# An antibody Fv against a Chlamydiota rubrerythrin diiron-binding domain-containing protein

Target sequence: MITKKDALDYFNQILKLEEKMALIYHQTIKKISDSSIINKFKRMEQEEHEHADAVQNLKDLLEQYWKD

Starting antibody Fv: VH: QVQLKQSGPGLVAPSQSLSITCTVSGFSLIFADDSWVRQPPGKGLEWLGVIGAYGNTNYNSALKSRLTISKDNSKSQVFLKMNSLQSEDTARYYCASRSKIDYEVLYWGQGTSVTVSA VL: DVLMTQSPLSLPVSLGDQASISCRSSQSLLQPNGVTKLEWYLQKPGQSPKLLIYKVSRRASGVPNRFSGSGSGTDFTLKISRVEAEDLGVYYCFQSSKGPFTFGGGTKLEIK

Folding the sequences together gives this model.
């Protein structure tokens, strides 16, 4: 049975993964010379930021509305 | 454990520039908002500016023409540069960092005491 | 710019008292998305500031439940239900709802 703590810990793990992916994209851009490819990686990095914002909002809602 | 360690000069001549580096360990800046705050001796806190997780900056309107905040996420460093220092810029300067991963936690540097005198 | 006005400037208390600190903004801090980014900080002598409350009423990590925040729009309050010696220092409200961000002038909580 999943507890409130288990669910929040799962979302925290997702956020940490998204942080690592965003950092990888950020660092990879520095190794690329083609502007079209750079722009695609910049978009991927931005999408990780947006997804992390959404996950943080879900954590807030889950804290507020969890039924035991 | 998370640490924000500040470096930079403590004594600055009038009209010179101030540069402070905030080096962060135990914590990634890629999702962080990174702020600078100062406190003149015996006075309250004054917000200087922020560089956000998306790379956007916002500055104290009275100081905007003299301030630059930047960061290097790969080196986990946040930078404050302030030009044309005057005696009223004497203060303790703090960096602070908050990640969207854990918004309920805000980390502060130890502060850098800056004195502007001849 | 949003002006943040705190009262009182000094608040003498006895240990165990309830304390109440007011913060008023010159403009509403309610953002279009329904969020109000009003925070409370404590700074003890010789230390960096410490986050106590964010988003009006949410306690920061490790902050005891004797601290509570409330308010909306332009009027905000920090309450301490039973003041302890470790609570003494200067309290600041801070807004990050509208740039440029601004601190209140501070309220010193001290022993009578």
């Amino acid at each position: 049975m999943i507890t409130k703590k288990d669910a929040l810990d799962y979302f925290n793990q997702i956020l940490k993964l998204e942080e690592k992916m965003a950092l990888i994209y950020h660092q990879t851009i520095k190794k690329i010379s083609d502007s079209s490819i750079i722009n695609k990686f910049k978009r991927m990095e931005q999408e990780e930021h947006e997804h992390a914002d959404a996950v943080q909002n879900l954590k807030d809602l889950l804290e507020q509305y969890w039924k035991d | 454990q998370v640490q924000l360690k500040q470096s930079g000069p403590g004594l600055v001549a009038p009209s010179q520039s101030l540069s402070i580096t905030c080096t962060v360990s135990g914590f990634s800046l890629i999702f962080a908002d990174d702020s600078w705050v100062r406190q003149p001796p015996g006075k309250g806190l004054e917000w200087l500016g922020v560089i956000g997780a998306y790379g956007n900056t916002n500055y104290n309107s009275a100081l905007k023409s003299r301030l630059t905040i930047s960061k290097d996420n790969s080196k986990s460093q946040v930078f404050l540069k302030m030009n044309s220092l005057q005696s009223e810029d004497t203060a303790r300067y703090y960096c602070a960092s908050r990640s969207k991963i854990d918004y309920e936690v805000l980390y502060w540097g130890q502060g850098t005491s800056v004195t502007v005198s001849a | 710019d949003v002006l943040m006005t705190q009262s009182p400037l000094s608040l003498p208390v006895s240990l165990g008292d309830q304390a109440s600190i007011s913060c008023r903004s010159s403009q509403s801090l309610l953002q279009p998305n329904g969020v109000t980014k009003l925070e409370w900080y404590l700074q003890k002598p010789g230390q960096s500031p410490k986050l106590l409350i964010y988003k009006v009423s949410r306690r920061a990590s490790g902050v005891p439940n004797r601290f509570s925040g409330s308010g909306s729009g332009t009027d905000f309050t920090l309450k301490i239900s039973r003041v302890e010696a470790e609570d003494l220092g200067v309290y600041y409200c801070f807004q990050s709802s509208k740039g440029p961000f601004t601190f209140g002038g501070g309220t010193k909580l001290e022993i009578k």

The site is a helical surface where Leu15, Ala22, Leu23 and His49 lie among acidic residues such as Glu19, Asp53 and Asp60. Initially, heavy-chain Ile30 and Phe31 pack around Ala22, heavy-chain Lys100 pairs with Asp53, and light-chain Lys55 and Arg58 pair with Asp60.

Residues without a chain label belong to the target, and numbering runs sequentially along each chain. Every structure and outcome here is a model's prediction, untested by experiment. Each design is made from, and compared with, the best design so far.

## The heavy-chain loops around Glu19

Design 1. Does heavy-chain S28Y/I101T make the antibody bind better?

Prediction: Yes, binding goes up. Heavy-chain Tyr28 reaches Lys20 and Leu23, where serine touched only Glu19. Heavy-chain Thr101 keeps isoleucine's contacts with Leu15 and Glu19 and adds Lys16. Broader packing may explain the gain, though neither mutation is tested alone. Both carry forward.

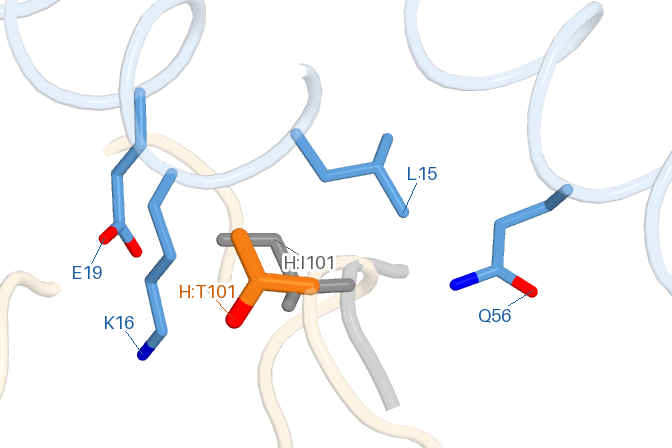
Heavy-chain I101T beside Leu15, Lys16, Glu19 and Gln56, with the old side chain gray, the new one orange and target residues blue. Only one of the repeated predictions is pictured each time, with dashes for its possible hydrogen bonds; the text counts only contacts that most of the models share.

Design 2. What happens to binding with heavy-chain Y28K/D102Y?

Prediction: It likely goes down. The model cannot place this antibody reliably, so its contacts are unknown. Losing the heavy-chain Tyr28 ring over Glu19, Lys20 and Leu23 is a plausible cost, as is adding bulk where heavy-chain Asp102 only grazed Gln56.

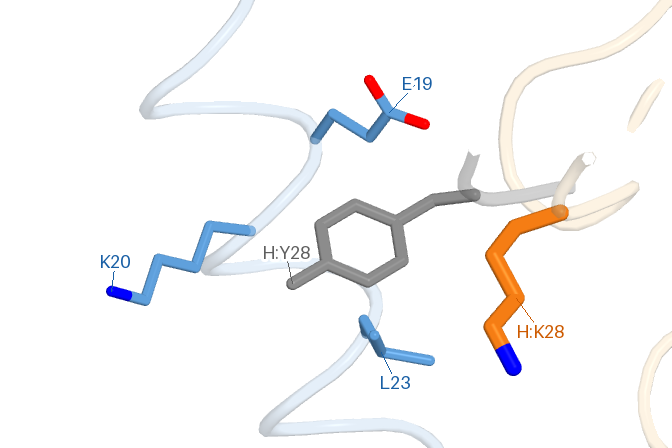
Heavy-chain Y28K with Glu19, Lys20 and Leu23.

## The light chain near Asp60

Design 3. How does heavy-chain E104N with light-chain V35L/R58N change affinity?

Prediction: It probably lowers it sharply. No dependable binding arrangement emerges. Of the replaced residues, only light-chain Arg58 had a steady contact, a salt bridge to Asp60 that neutral asparagine cannot reproduce.

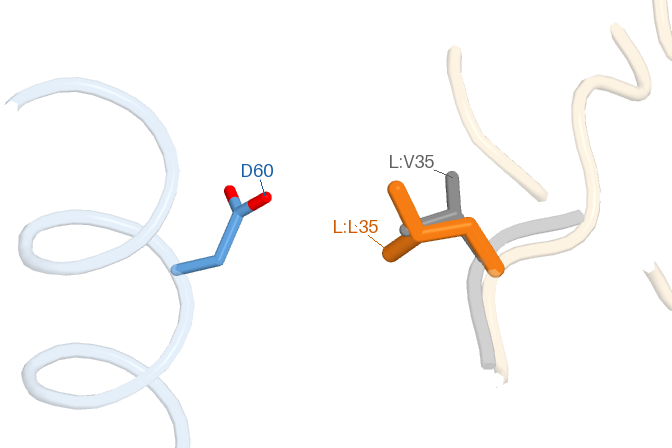
Light-chain V35L near Asp60, with the variant laid onto the earlier design's pose.

Design 4. Does heavy-chain E104N with light-chain V35L improve binding?

Prediction: No, it stays about the same. Heavy-chain Asn104, like the glutamate, makes no lasting contact, and light-chain Leu35 only brushes Asp60. This is design 3 with light-chain Arg58 retained, which points to the arginine's removal as the problem there.

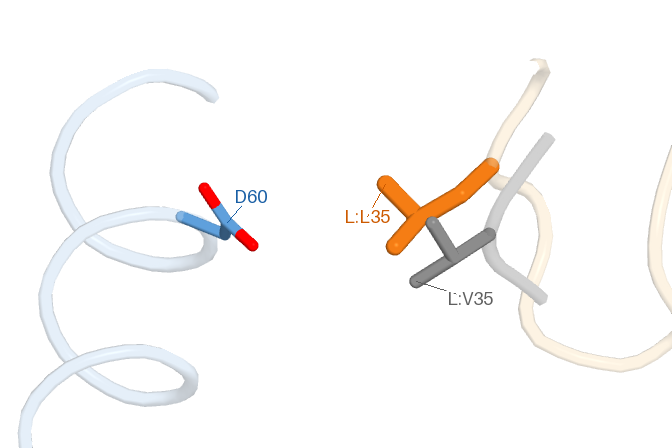
Light-chain V35L beside Asp60.

Design 5. What happens to binding with heavy-chain L106P and light-chain V35L/K37Y?

Prediction: It likely rises. Light-chain Leu35 now rests against Asp60, which valine did not, and heavy-chain Lys100 gains packing on Gln56 while losing a hydrogen bond to the His49 backbone. Neither the proline nor the tyrosine makes steady contact. Since the leucine brought no gain in design 4, they may help indirectly by shaping the loops. All three mutations are kept.

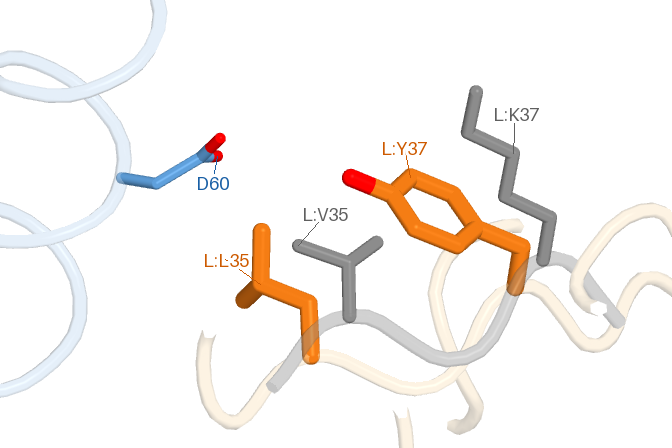
Light-chain V35L/K37Y with Asp60.

## From His49 to Gln64

Design 6. How does heavy-chain Y54N/E104N with light-chain S96D change affinity?

Prediction: It probably raises it. Heavy-chain Asn54 gives up tyrosine's packing and hydrogen bonds around His49 and Asp53. However, heavy-chain Asn104 now hydrogen-bonds to Gln56, heavy-chain Tyr103 to Asp9, and the heavy-chain Thr101 backbone to Asn12. Light-chain Asp96 makes no steady contact. Removing the large ring may let the third heavy-chain loop settle differently, but no mutation is isolated. All three carry forward.

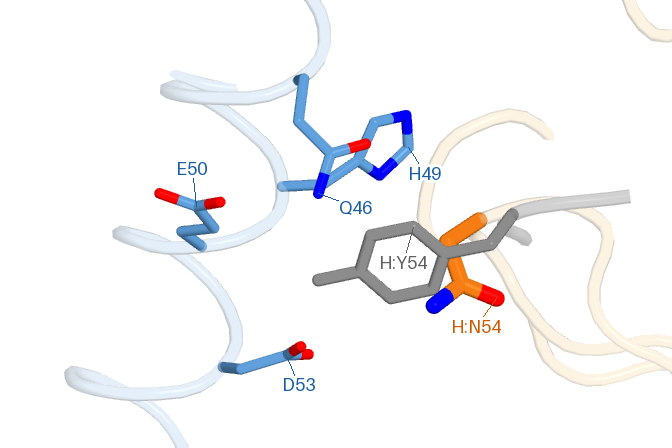
Heavy-chain Y54N with Gln46, His49, Glu50 and Asp53.

Design 7. Does heavy-chain G55E with light-chain R58N/G99L strengthen binding?

Prediction: No, it is about the same. By now light-chain Arg58 has left Asp60 and lies against Glu63, near the like charge of Lys4. Asparagine trades this for a hydrogen bond to Gln64. Heavy-chain Glu55 merely skims His26, and light-chain Leu99 has no stable contact. Heavy-chain Phe31 gains packing while heavy-chain Thr101 loses hydrogen bonds, so the changes may cancel.

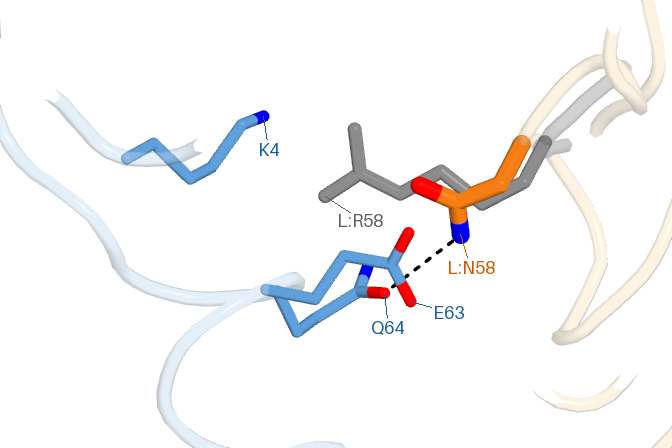
Light-chain R58N with Lys4, Glu63 and Gln64.

## The third heavy-chain loop and its neighbors

Design 8. What happens to binding with heavy-chain Y28N/T101L/Y103F?

Prediction: It likely falls steeply. The model finds no convincing placement. The mutations remove a ring that covered Leu23 and two hydroxyls, those of heavy-chain Thr101 and Tyr103, from residues that hydrogen-bonded to Glu19 and Asp9. Any of these losses could matter.

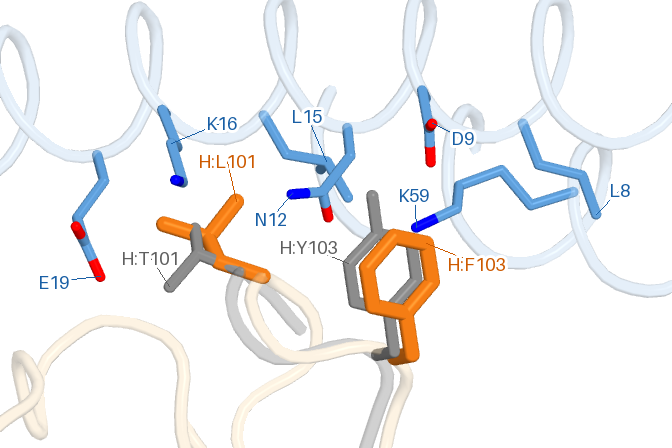
Heavy-chain T101L/Y103F laid onto the earlier design's pose, with Leu8, Asp9, Asn12, Leu15, Lys16, Glu19 and Lys59.

Design 9. How does heavy-chain I30T/T101G with light-chain Y54D change affinity?

Prediction: It probably lowers it. Heavy-chain Thr30 loses isoleucine's hold on Ala22 and His26. Heavy-chain Gly101 has no side chain to cover Leu15, Lys16 and Glu19, and its backbone bonds to Gln56 and Lys59 instead. Light-chain Asp54 loses tyrosine's packing and hydrogen bond at Glu63, an unsuitable partner for another acid.

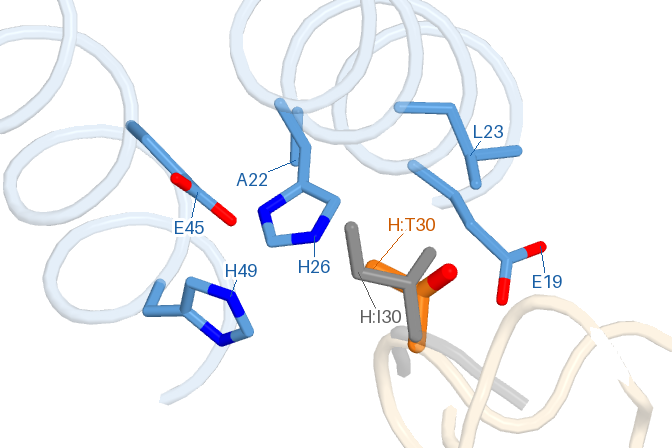
Heavy-chain I30T with Glu19, Ala22, Leu23, His26, Glu45 and His49.

Design 10. Does heavy-chain Y103T/N104Q with light-chain N33H improve binding?

Prediction: No, it binds worse. Three hydrogen bonds disappear at the mutated positions: heavy-chain Tyr103 to Asp9, heavy-chain Asn104 to Gln56, and light-chain Asn33 to Asn57. The replacements are polar but make glancing contacts at most, suggesting that length and geometry matter too.

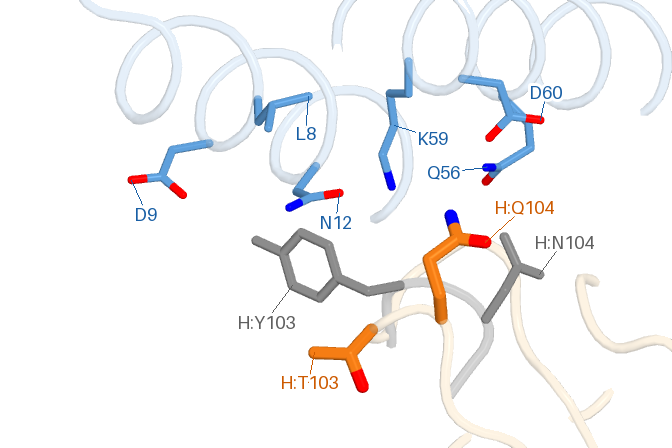
Heavy-chain Y103T/N104Q with Leu8, Asp9, Asn12, Gln56, Lys59 and Asp60.

Design 11. What happens to binding with heavy-chain T101A/N104H and light-chain L35D?

Prediction: It likely drops greatly. Heavy-chain Ala101 retains Leu15 and Lys16 but loses Glu19 and Asn12, and heavy-chain His104 loses the Gln56 hydrogen bond. Light-chain Leu35 lay across Asp60, Leu61 and Gln64. Aspartate abandons that packing and brings a negative charge close to Asp60, probably causing repulsion.

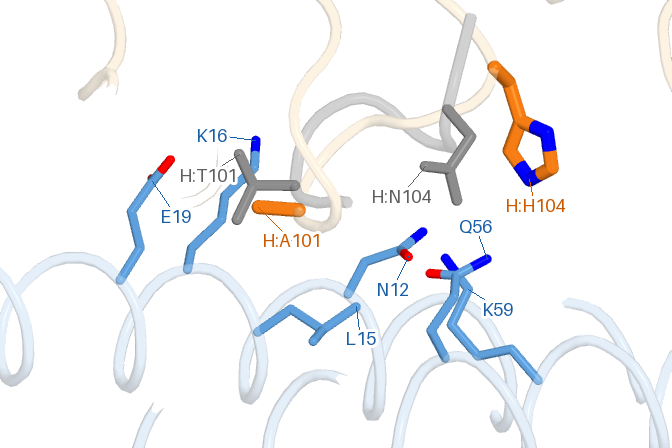
Heavy-chain T101A/N104H with Asn12, Leu15, Lys16, Glu19, Gln56 and Lys59.

Design 12. How does heavy-chain Y28W/K100N with light-chain L35N change affinity?

Prediction: It probably lowers it substantially. Heavy-chain Asn100 hydrogen-bonds to Gln56 but cannot replace lysine's salt bridge to Asp53, and light-chain Asn35 loses leucine's packing. The antibody shifts, with heavy-chain Trp28 taking over the Ala22, Leu23 and His26 patch from heavy-chain Ile30. Losing two anchors may permit this slide.

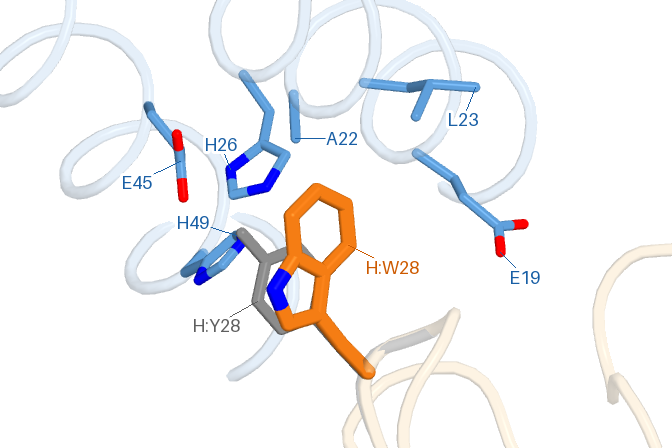
Heavy-chain Y28W with Glu19, Ala22, Leu23, His26, Glu45 and His49, the old binder laid onto the new pose.

## The edges of the interface

Design 13. Does heavy-chain G52L with light-chain R58N make the antibody bind better?

Prediction: Yes, binding goes up. Light-chain Asn58 again exchanges Glu63 and the nearby Lys4 charge for a hydrogen bond to Gln64, and unlike in design 3, no Asp60 salt bridge is sacrificed. Heavy-chain Leu52, like glycine, has no steady contact. The contact changes closely match design 7, so they do not explain the different outcome. Both mutations carry forward.

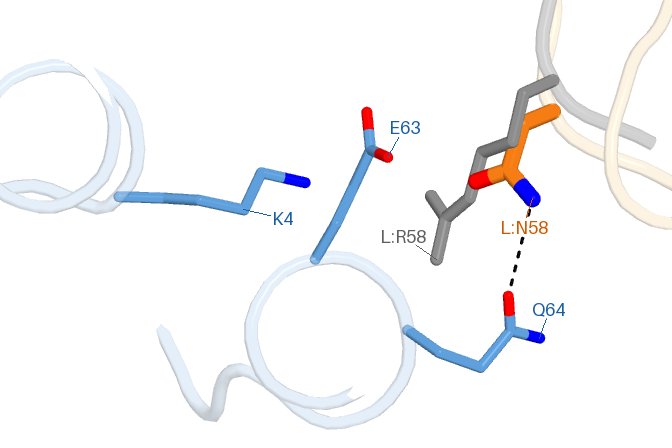
Light-chain R58N beside Lys4, Glu63 and Gln64.

Design 14. What happens to binding with heavy-chain Y28W/A53I and light-chain S57T?

Prediction: It likely goes down. Heavy-chain Trp28 touches the same Glu19 and Leu23 as tyrosine, and light-chain Thr57 grazes Gln64 as serine did. Heavy-chain Ile53 adds contacts with His49 and Asp53, while heavy-chain Asn54 loses His49. Crowding is possible, but the contacts give no clear cause.

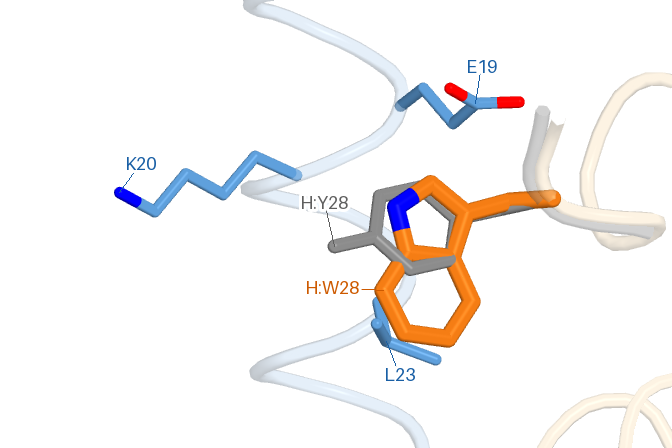
Heavy-chain Y28W with Glu19, Lys20 and Leu23.

Design 15. How does heavy-chain S99A with light-chain P32S change affinity?

Prediction: It probably leaves it unchanged. Heavy-chain Ser99 had only a faint contact with Glu19 to lose, and neither light-chain residue engages the target steadily. Heavy-chain Thr101 regains its hydrogen bonds, while heavy-chain Phe31 loses Leu15.

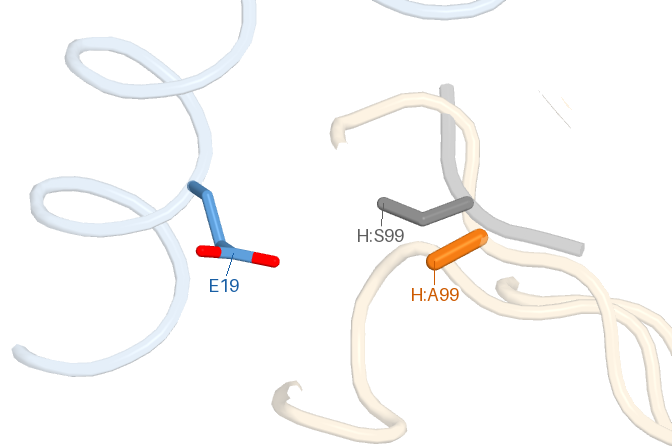
Heavy-chain S99A beside Glu19.

## What the target wants

Design 13 is the overall best, with a confidently modelled interface and far better predicted binding than the start. It carries heavy-chain S28Y/G52L/Y54N/I101T/E104N/L106P and light-chain V35L/K37Y/R58N/S96D.

Final sequence: VH: QVQLKQSGPGLVAPSQSLSITCTVSGFYLIFADDSWVRQPPGKGLEWLGVILANGNTNYNSALKSRLTISKDNSKSQVFLKMNSLQSEDTARYYCASRSKTDYNVPYWGQGTSVTVSA VL: DVLMTQSPLSLPVSLGDQASISCRSSQSLLQPNGLTYLEWYLQKPGQSPKLLIYKVSNRASGVPNRFSGSGSGTDFTLKISRVEAEDLGVYYCFQDSKGPFTFGGGTKLEIK

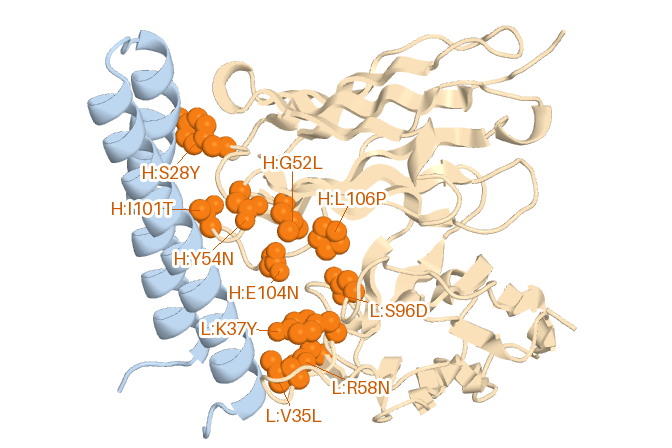
The final complex, with the target pale blue, the binder pale orange and side chains that differ from the start as orange spheres.

The predictions favor aromatic and hydrophobic side chains at heavy-chain Tyr28, Ile30 and Phe31, covering the surface around Glu19, Ala22, Leu23 and His49, with compact heavy-chain Thr101 against Leu15 and Lys16. Light-chain Leu35 supplies nonpolar packing near Leu61.

The target's acids suit positive charges and hydrogen-bond donors: heavy-chain Lys100 at Asp53, heavy-chain Tyr103 at Asp9, and light-chain Tyr37, Tyr54 and Lys55 at Asp60 and Glu63. Short amides fit at heavy-chain Asn104 and light-chain Asn33 and Asn58, facing Gln56, Asn57 and Gln64.

The predictions argue against acids near Asp60 or Glu63, replacing heavy-chain Tyr28 or Thr101, and removing a working salt bridge. Because mutations come in groups, most of these preferences are inferences about combinations.